Interviewer: How does a small protein hold a surface that mixes greasy helical patches, charged groups and the exposed backbone of a strand? That is the problem at this site on a bacterial MaoC-like domain-containing protein.

The target sequence is MSALPDWNVGDELEERTPPPVDRDQLRLYAEASGDPNPIHLSDESAAAAGLPGVIAHGMLTVATMGLLFSPYLEHGHVKTFRSRFSGMVFLGDRLRVGGRVTGVERIIEGRLRTFEVYARRDGDTVASGEVEFLVPEGPAGTPP

The starting minibinder is MNYFAVARLVLLLAAQIAANGTDSAEREQETEDRRGEPVWIRVRVEVDPEKGEVEVEIREYRR

A model of the two together, with the target as the first chain:
């Protein structure tokens, strides 16, 4: 369990480097997400679609960026997650995910922290996003 | 955020975009947070007409 940082604009989240995308991960994600499209599972189907290889689901990449906030879920939750997909993630790719605080504000529900987040392959961004993490107003005595 | 529930909505919305010939669609759905408490999610999918890039916006809220 991680303590909640005193985030300030410009602070960076610790970059994560999950294992390379593999077939077991893609098979399990297809089942859990309900997306059976064979371009995520079969070399033959990816080739028939004109792809250089099997590709990961875009939403798997979003979930991977979401792991940046897992240490803080005892304190709050992701209120908003916006993502743009700018590149494909192939079987065997190793992503680096990270982020930076871009906003610190108080709203009626509590303290809102805004982040830019990214997923990169070899320095190239394949997905980027903006996350609002809400730390709700807690019981009496919760510090500002 | 229930990323699996979101992913299922994104799939539905992408199909809706393709079927209707539009460049965006959105939908709300009740699901559960990590503690099993009910929450609502609103998911919007948008295709950038110039770049063809997909955007997904997910908002979690309680009623």
């Amino acid at each position: 369990m991680s303590a909640l940082p005193d985030w300030n604009v410009g602070d960076e989240l610790e970059e994560r480097t999950p294992p390379p995308v593999d077939r077991d991960q893609l098979r399990l994600y297809a089942e859990a997400s309900g997306d059976p499209n064979p371009i995520h599972l079969s070399d033959e189907s990816a080739a028939a679609a004109g792809l250089p290889g099997v590709i990961a689901h875009g939403m798997l990449t979003v979930a991977t960026m979401g792991l940046l906030f897992s240490p803080y879920l005892e304190h709050g939750h992701v209120k908003t997650f916006r993502s743009r997909f700018s590149g494909m993630v192939f079987l065997g790719d190793r992503l680096r995910v990270g982020g930076r605080v871009t906003g610190v504000e108080r709203i009626i529900e509590g303290r809102l922290r805004t982040f830019e987040v990214y997923a990169r392959r070899d320095g190239d961004t394949v997905a980027s996003g903006e996350v609002e993490f809400l730390v709700p107003e807690g019981p009496a005595g919760t510090p500002p | 955020m229930n990323y699996f529930a979101v992913a299922r909505l994104v799939l539905l919305l992408a199909a809706q975009i393709a079927a209707n010939g539009t460049d965006s669609a959105e939908r709300e759905q009740e699901t559960e947070d990590r503690r099993g408490e009910p929450v609502w999610i609103r998911v919007r999918v948008e295709v950038d007409p110039e770049k063809g890039e997909v955007e997904v916006e997910i908002r979690e809220y309680r009623r």

Designer: The binder lays its first helix against target A32, S33 and M59, and pairs its third strand with target K79 through F85. Every structure and binding outcome here comes from computation rather than measurement. Each mutant is compared with the parent sequence, the best design so far.

Interviewer: Is the binder weaker or stronger with V6M/L11R?

Designer: Weaker, by prediction. In the helix, R11 gains a hydrogen bond to the backbone of target G34, but M6 only grazes target M59, which valine rested against. Binder I58 also loses its packing against target F81. Neither replacement can be blamed separately.

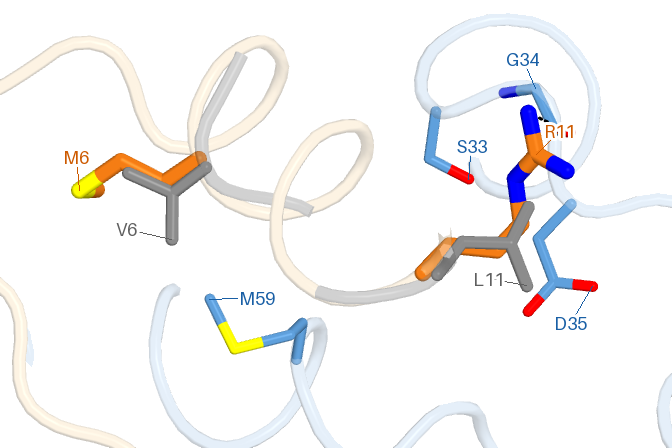
L11R and V6M near target G34, D35 and M59, with old side chains gray, new ones orange and target residues blue. Each close-up shows one of several predicted models, with close polar atoms joined by dashes; a bond that most other predictions lack is treated as absent in the text.

Interviewer: Should I expect R34W/V56A to boost binding?

Designer: No, expect a decline. Loop residue W34 adds target E74 to the existing L73 contact, and strand residue A56 keeps its backbone pairing and contact with target F85. Binder L11 loses target D35, but the cause is unclear.

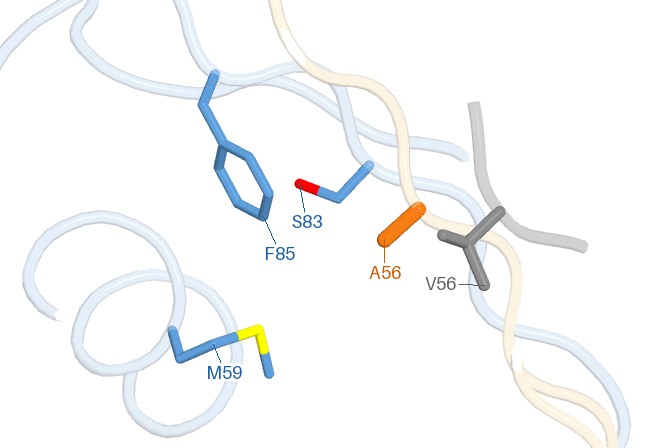
V56A beside target M59, S83 and F85.

Interviewer: Would R62E make the binder lose grip?

Designer: Yes, its predicted grip loosens. This loop arginine just brushes target H77, and glutamate has no lasting contact. Charge reversal might matter, but so faint a contact explains little.

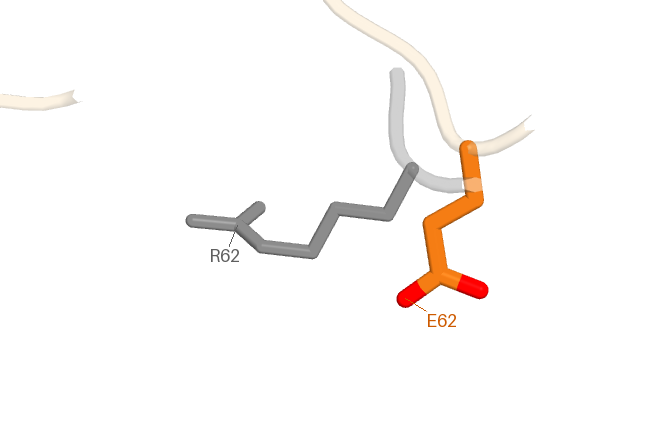
R62E, with the old binder overlaid on the new pose and no target residue close enough to draw.

Interviewer: Following R35Q, how does the binder compare with the parent sequence?

Designer: It is predicted to bind worse. The loop gives up light contact with target L73 and E74. The helix gains contacts with target L28 and I55 but loses D35, so the effect may extend beyond the loop.

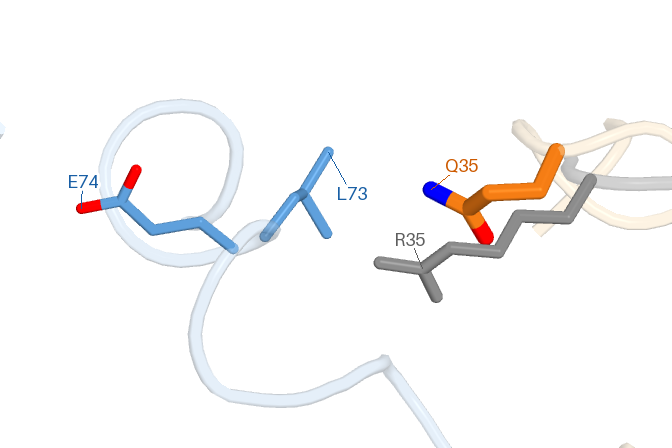
R35Q near target L73 and E74.

Interviewer: Weaker or stronger with L11K?

Designer: Stronger in the model, and this becomes the parent sequence. Leucine simply lay against target D35. Lysine keeps that contact and hydrogen bonds to the backbone of target G34. A positive, hydrogen-donating tip plausibly suits this acidic loop better than plain hydrocarbon.

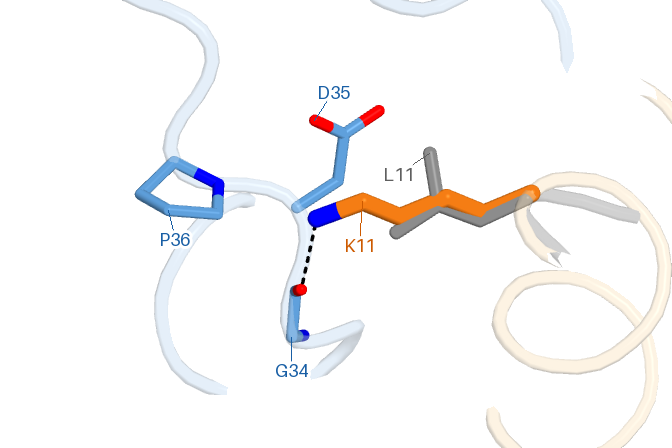
L11K beside target G34, D35 and P36.

Interviewer: Is M1I likely to improve binding?

Designer: No, a decline is predicted. At the binder's tip, methionine touches target V78 and F81, while isoleucine reaches only V78. The longer, unbranched chain probably spans this greasy patch better.

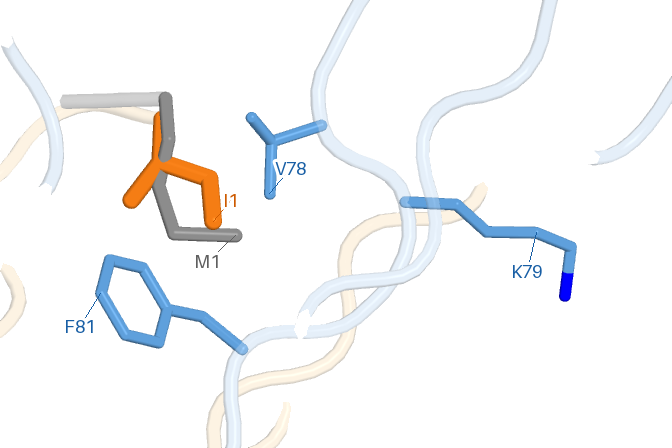
M1I near target V78, K79 and F81.

Interviewer: Would the grip loosen with V54S?

Designer: No, the modelled grip stays about the same. Serine keeps the strand's backbone bond to target F85 but loses the side-chain packing. Binder D48 and E53 also lose a salt bridge and packing, respectively, with target R84. The backbone pairing seems to matter more.

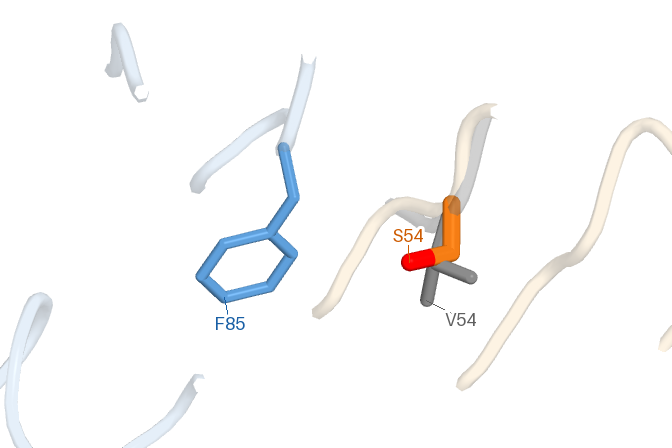
V54S beside target F85.

Interviewer: How does K11M compare with the parent sequence?

Designer: Predicted binding is far worse. Methionine lies against target G34 and D35 but cannot donate lysine's hydrogen bond. Their shapes are similar, which points to the charged tip as the useful part.

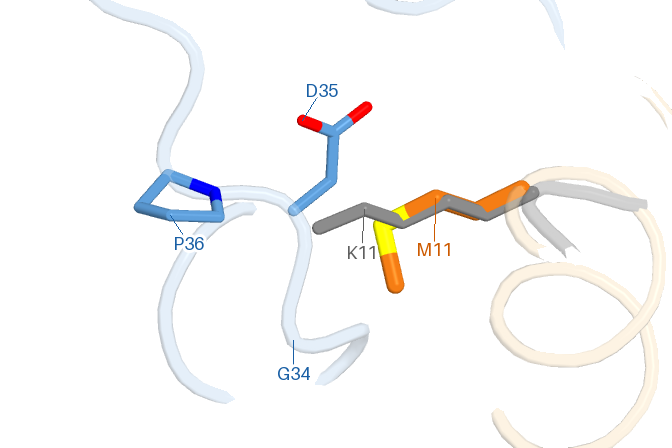
K11M beside target G34, D35 and P36.

Interviewer: Does Y3S make the binder weaker or stronger?

Designer: Weaker, the prediction says. Tyrosine reaches from the helix to target V62, A63 and F81, whereas serine holds none of them. Binder V6 also loses target M59. Serine is probably too small and polar to cover this hydrophobic surface.

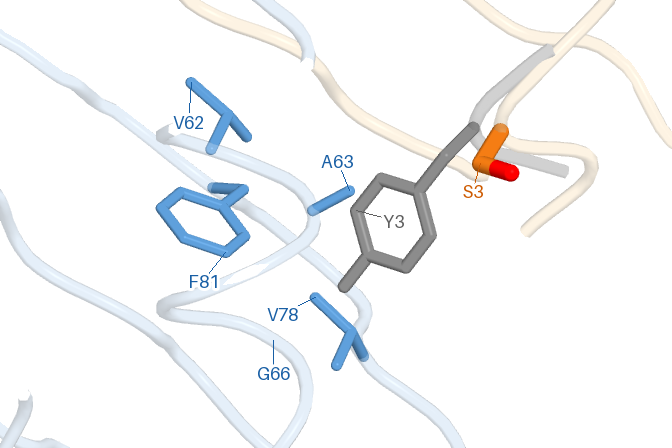
Y3S near target V62, A63, G66, V78 and F81.

Interviewer: Should I expect a boost from K11S/E60L?

Designer: No, expect a large decline. S11 loses the bond to target G34 and scarcely reaches D35, while strand residue L60 keeps its backbone bond to target K79. Given K11M, I suspect the missing lysine, although E60L may contribute.

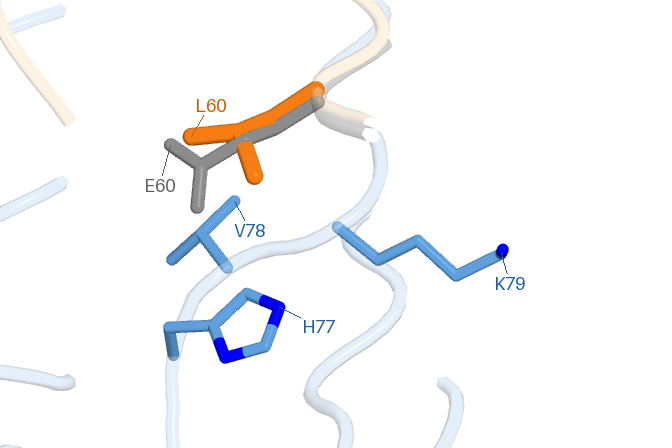
E60L beside target H77, V78 and K79.

Interviewer: If A7Q/R35H were made, would it lose grip?

Designer: Yes, its grip is expected to loosen. Helix residue A7 touches only target M59. Glutamine adds target Y29, S33 and H57, plus a hydrogen bond to D35, while binder H35 loses a faint contact with target E74. Extra contacts need not help: glutamine may crowd the space or bury polar atoms.

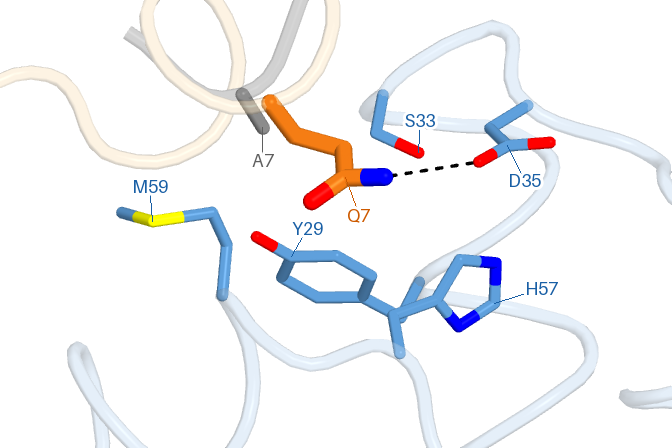
A7Q among target Y29, S33, D35, H57 and M59.

Interviewer: Where does E55L stand against the parent sequence?

Designer: It is predicted to bind comparably. This strand position loses its salt bridge with target R84 and its contact with R82, but leucine still leans on R84. Exposed salt bridges often add little because water competes for both charges.

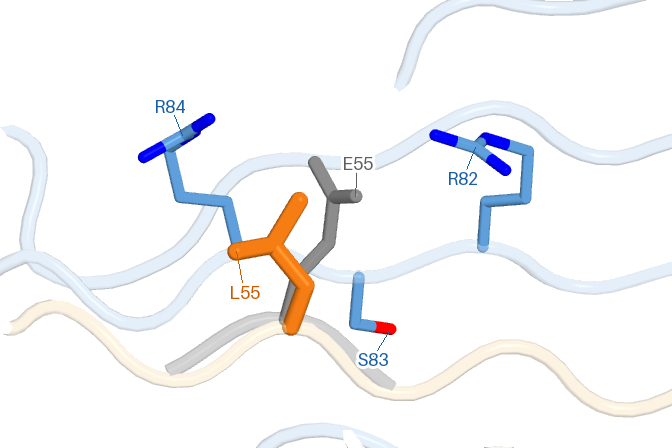
E55L beside target R82, S83 and R84.

Interviewer: Weaker or stronger with V56Q?

Designer: Neither, by prediction. Like valine, glutamine pairs with the backbone of target S83 and touches F85, and binder Y3 picks up target M59. Backbone pairing can survive quite different side chains.

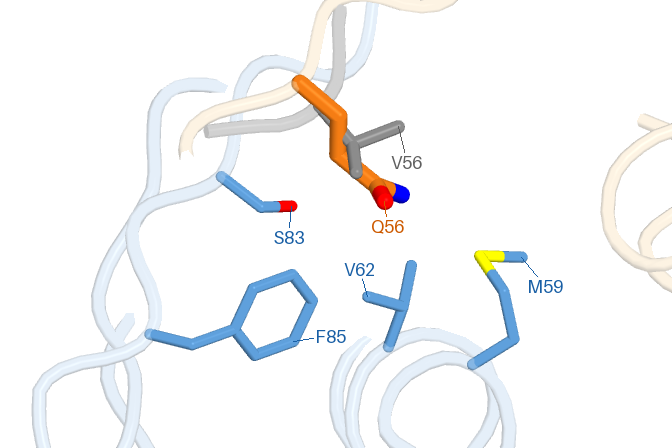
V56Q near target M59, V62, S83 and F85.

Interviewer: Should R35H alone boost binding?

Designer: No, expect essentially no change. The loop loses only its glancing contact with target E74. That makes A7Q the likely cause of the earlier pair's decline. The contacts don't explain why histidine is tolerated here when glutamine, in the earlier parent sequence, is not.

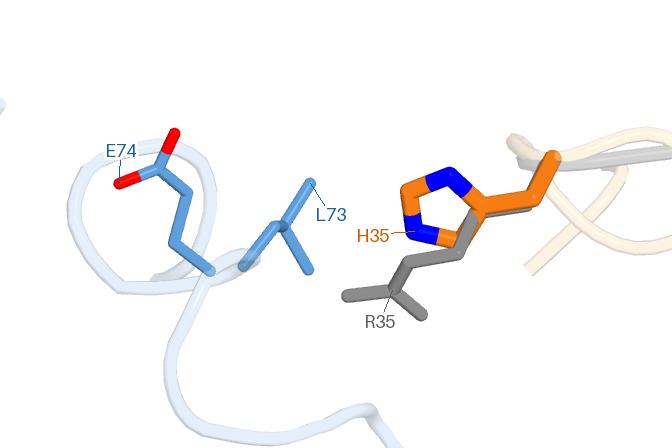
R35H near target L73 and E74.

Interviewer: Would M1F/K11L cost the binder its grip?

Designer: Its predicted grip loosens greatly. F1 keeps target V78 but loses F81, and L11 loses the bond to target G34. Binder V6 also loses target M59, though E60 gains a hydrogen bond to target H77. Both replacements echo earlier losses, so both may contribute.

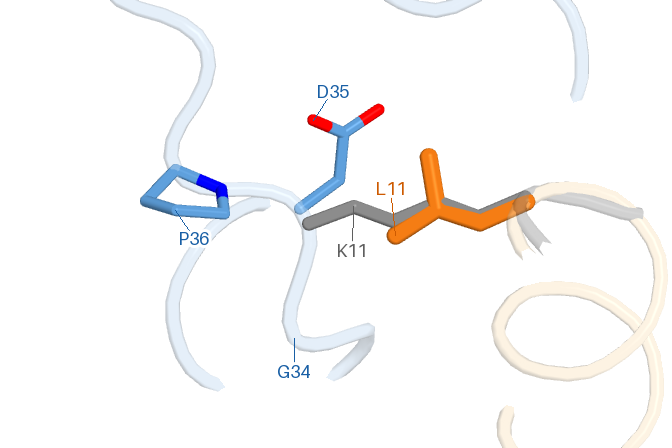
K11L beside target G34, D35 and P36.

Interviewer: Following V6T/K11R, how does binding compare?

Designer: It is worse than the parent sequence in the model. Arginine preserves lysine's contacts with target G34 and D35, but threonine hardly meets target M59. Binder R34 loses a hydrogen bond to target L73, and I58 loses target F81. Both R11 mutants also alter V6, so arginine itself remains unjudged.

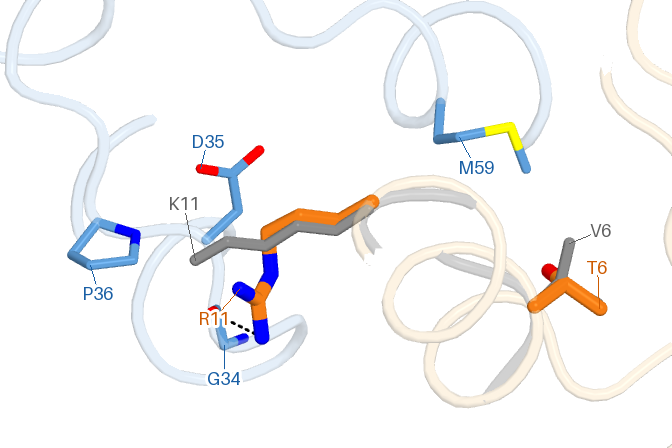
K11R and V6T near target G34, D35, P36 and M59.

Interviewer: Is the binder weaker or stronger with F4Y/D48Y?

Designer: Neither, as modelled. In the helix, Y4 keeps phenylalanine's contacts with target Y29 and A32. In the second strand, Y48 trades a salt bridge with target R84 for packing, and binder K51 now sits near that like charge. The effects may be small or may cancel.

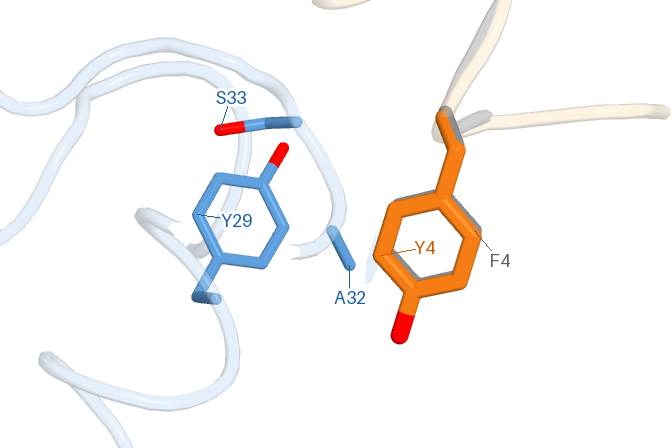
F4Y beside target Y29, A32 and S33.

Interviewer: Should I expect F4L/R34H to boost binding?

Designer: Yes, a boost is predicted, and both replacements are kept. L4 retains target Y29 and A32 and adds S33. H34, like arginine, touches target L73 and hydrogen bonds to its backbone. Leucine may fit the target helix more snugly, but neither replacement is isolated.

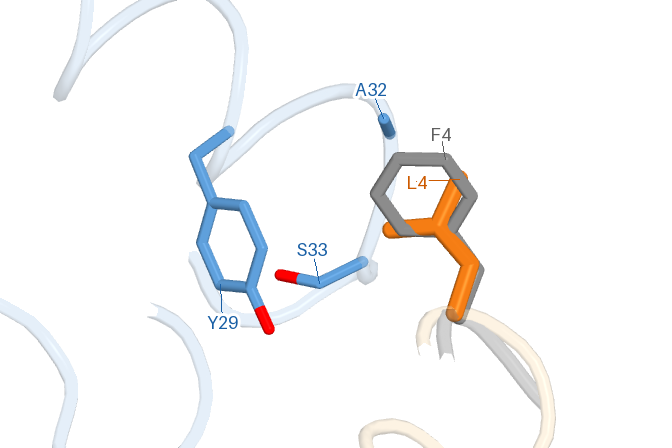
F4L beside target Y29, A32 and S33.

Interviewer: Which design comes out best overall?

Designer: The one carrying F4L/L11K/R34H. It is predicted to bind far better than the start, with a confidently modelled interface.

Its sequence is MNYLAVARLVKLLAAQIAANGTDSAEREQETEDHRGEPVWIRVRVEVDPEKGEVEVEIREYRR

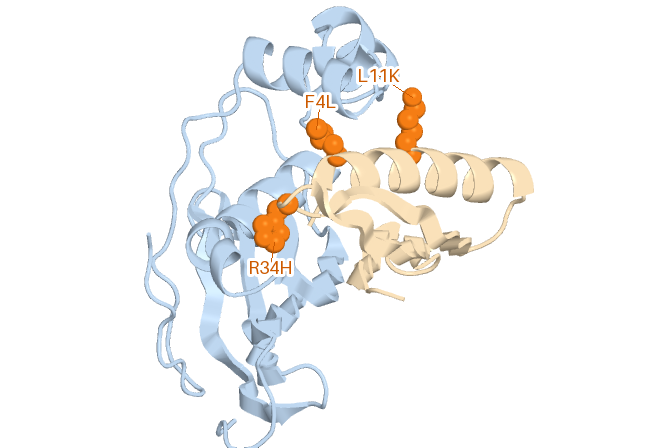
The final complex, with the target pale blue, the binder pale orange and the side chains that differ from the start as orange spheres.

Interviewer: So what does this target want from a binder?

Designer: The predictions favor lysine at binder position 11, bonding to the backbone of target G34 beside D35. They also favor hydrophobic coverage: methionine at 1 for target V78 and F81, a large ring at 3 for V62, A63 and F81, and probably valine at 6 and a small residue at 7 against M59. Leucine at 4 and histidine at 34 do well together.

Binder positions 54, 56, 58 and 60 supply backbone pairing with the target strand. Side chains at 54 to 56 allow some variation, and individual salt bridges to target R84 appear dispensable. The predictions argue against an uncharged residue at 11, shrinking Y3, branching position 1, glutamine at 7 or 35, and reversing the charge at 62.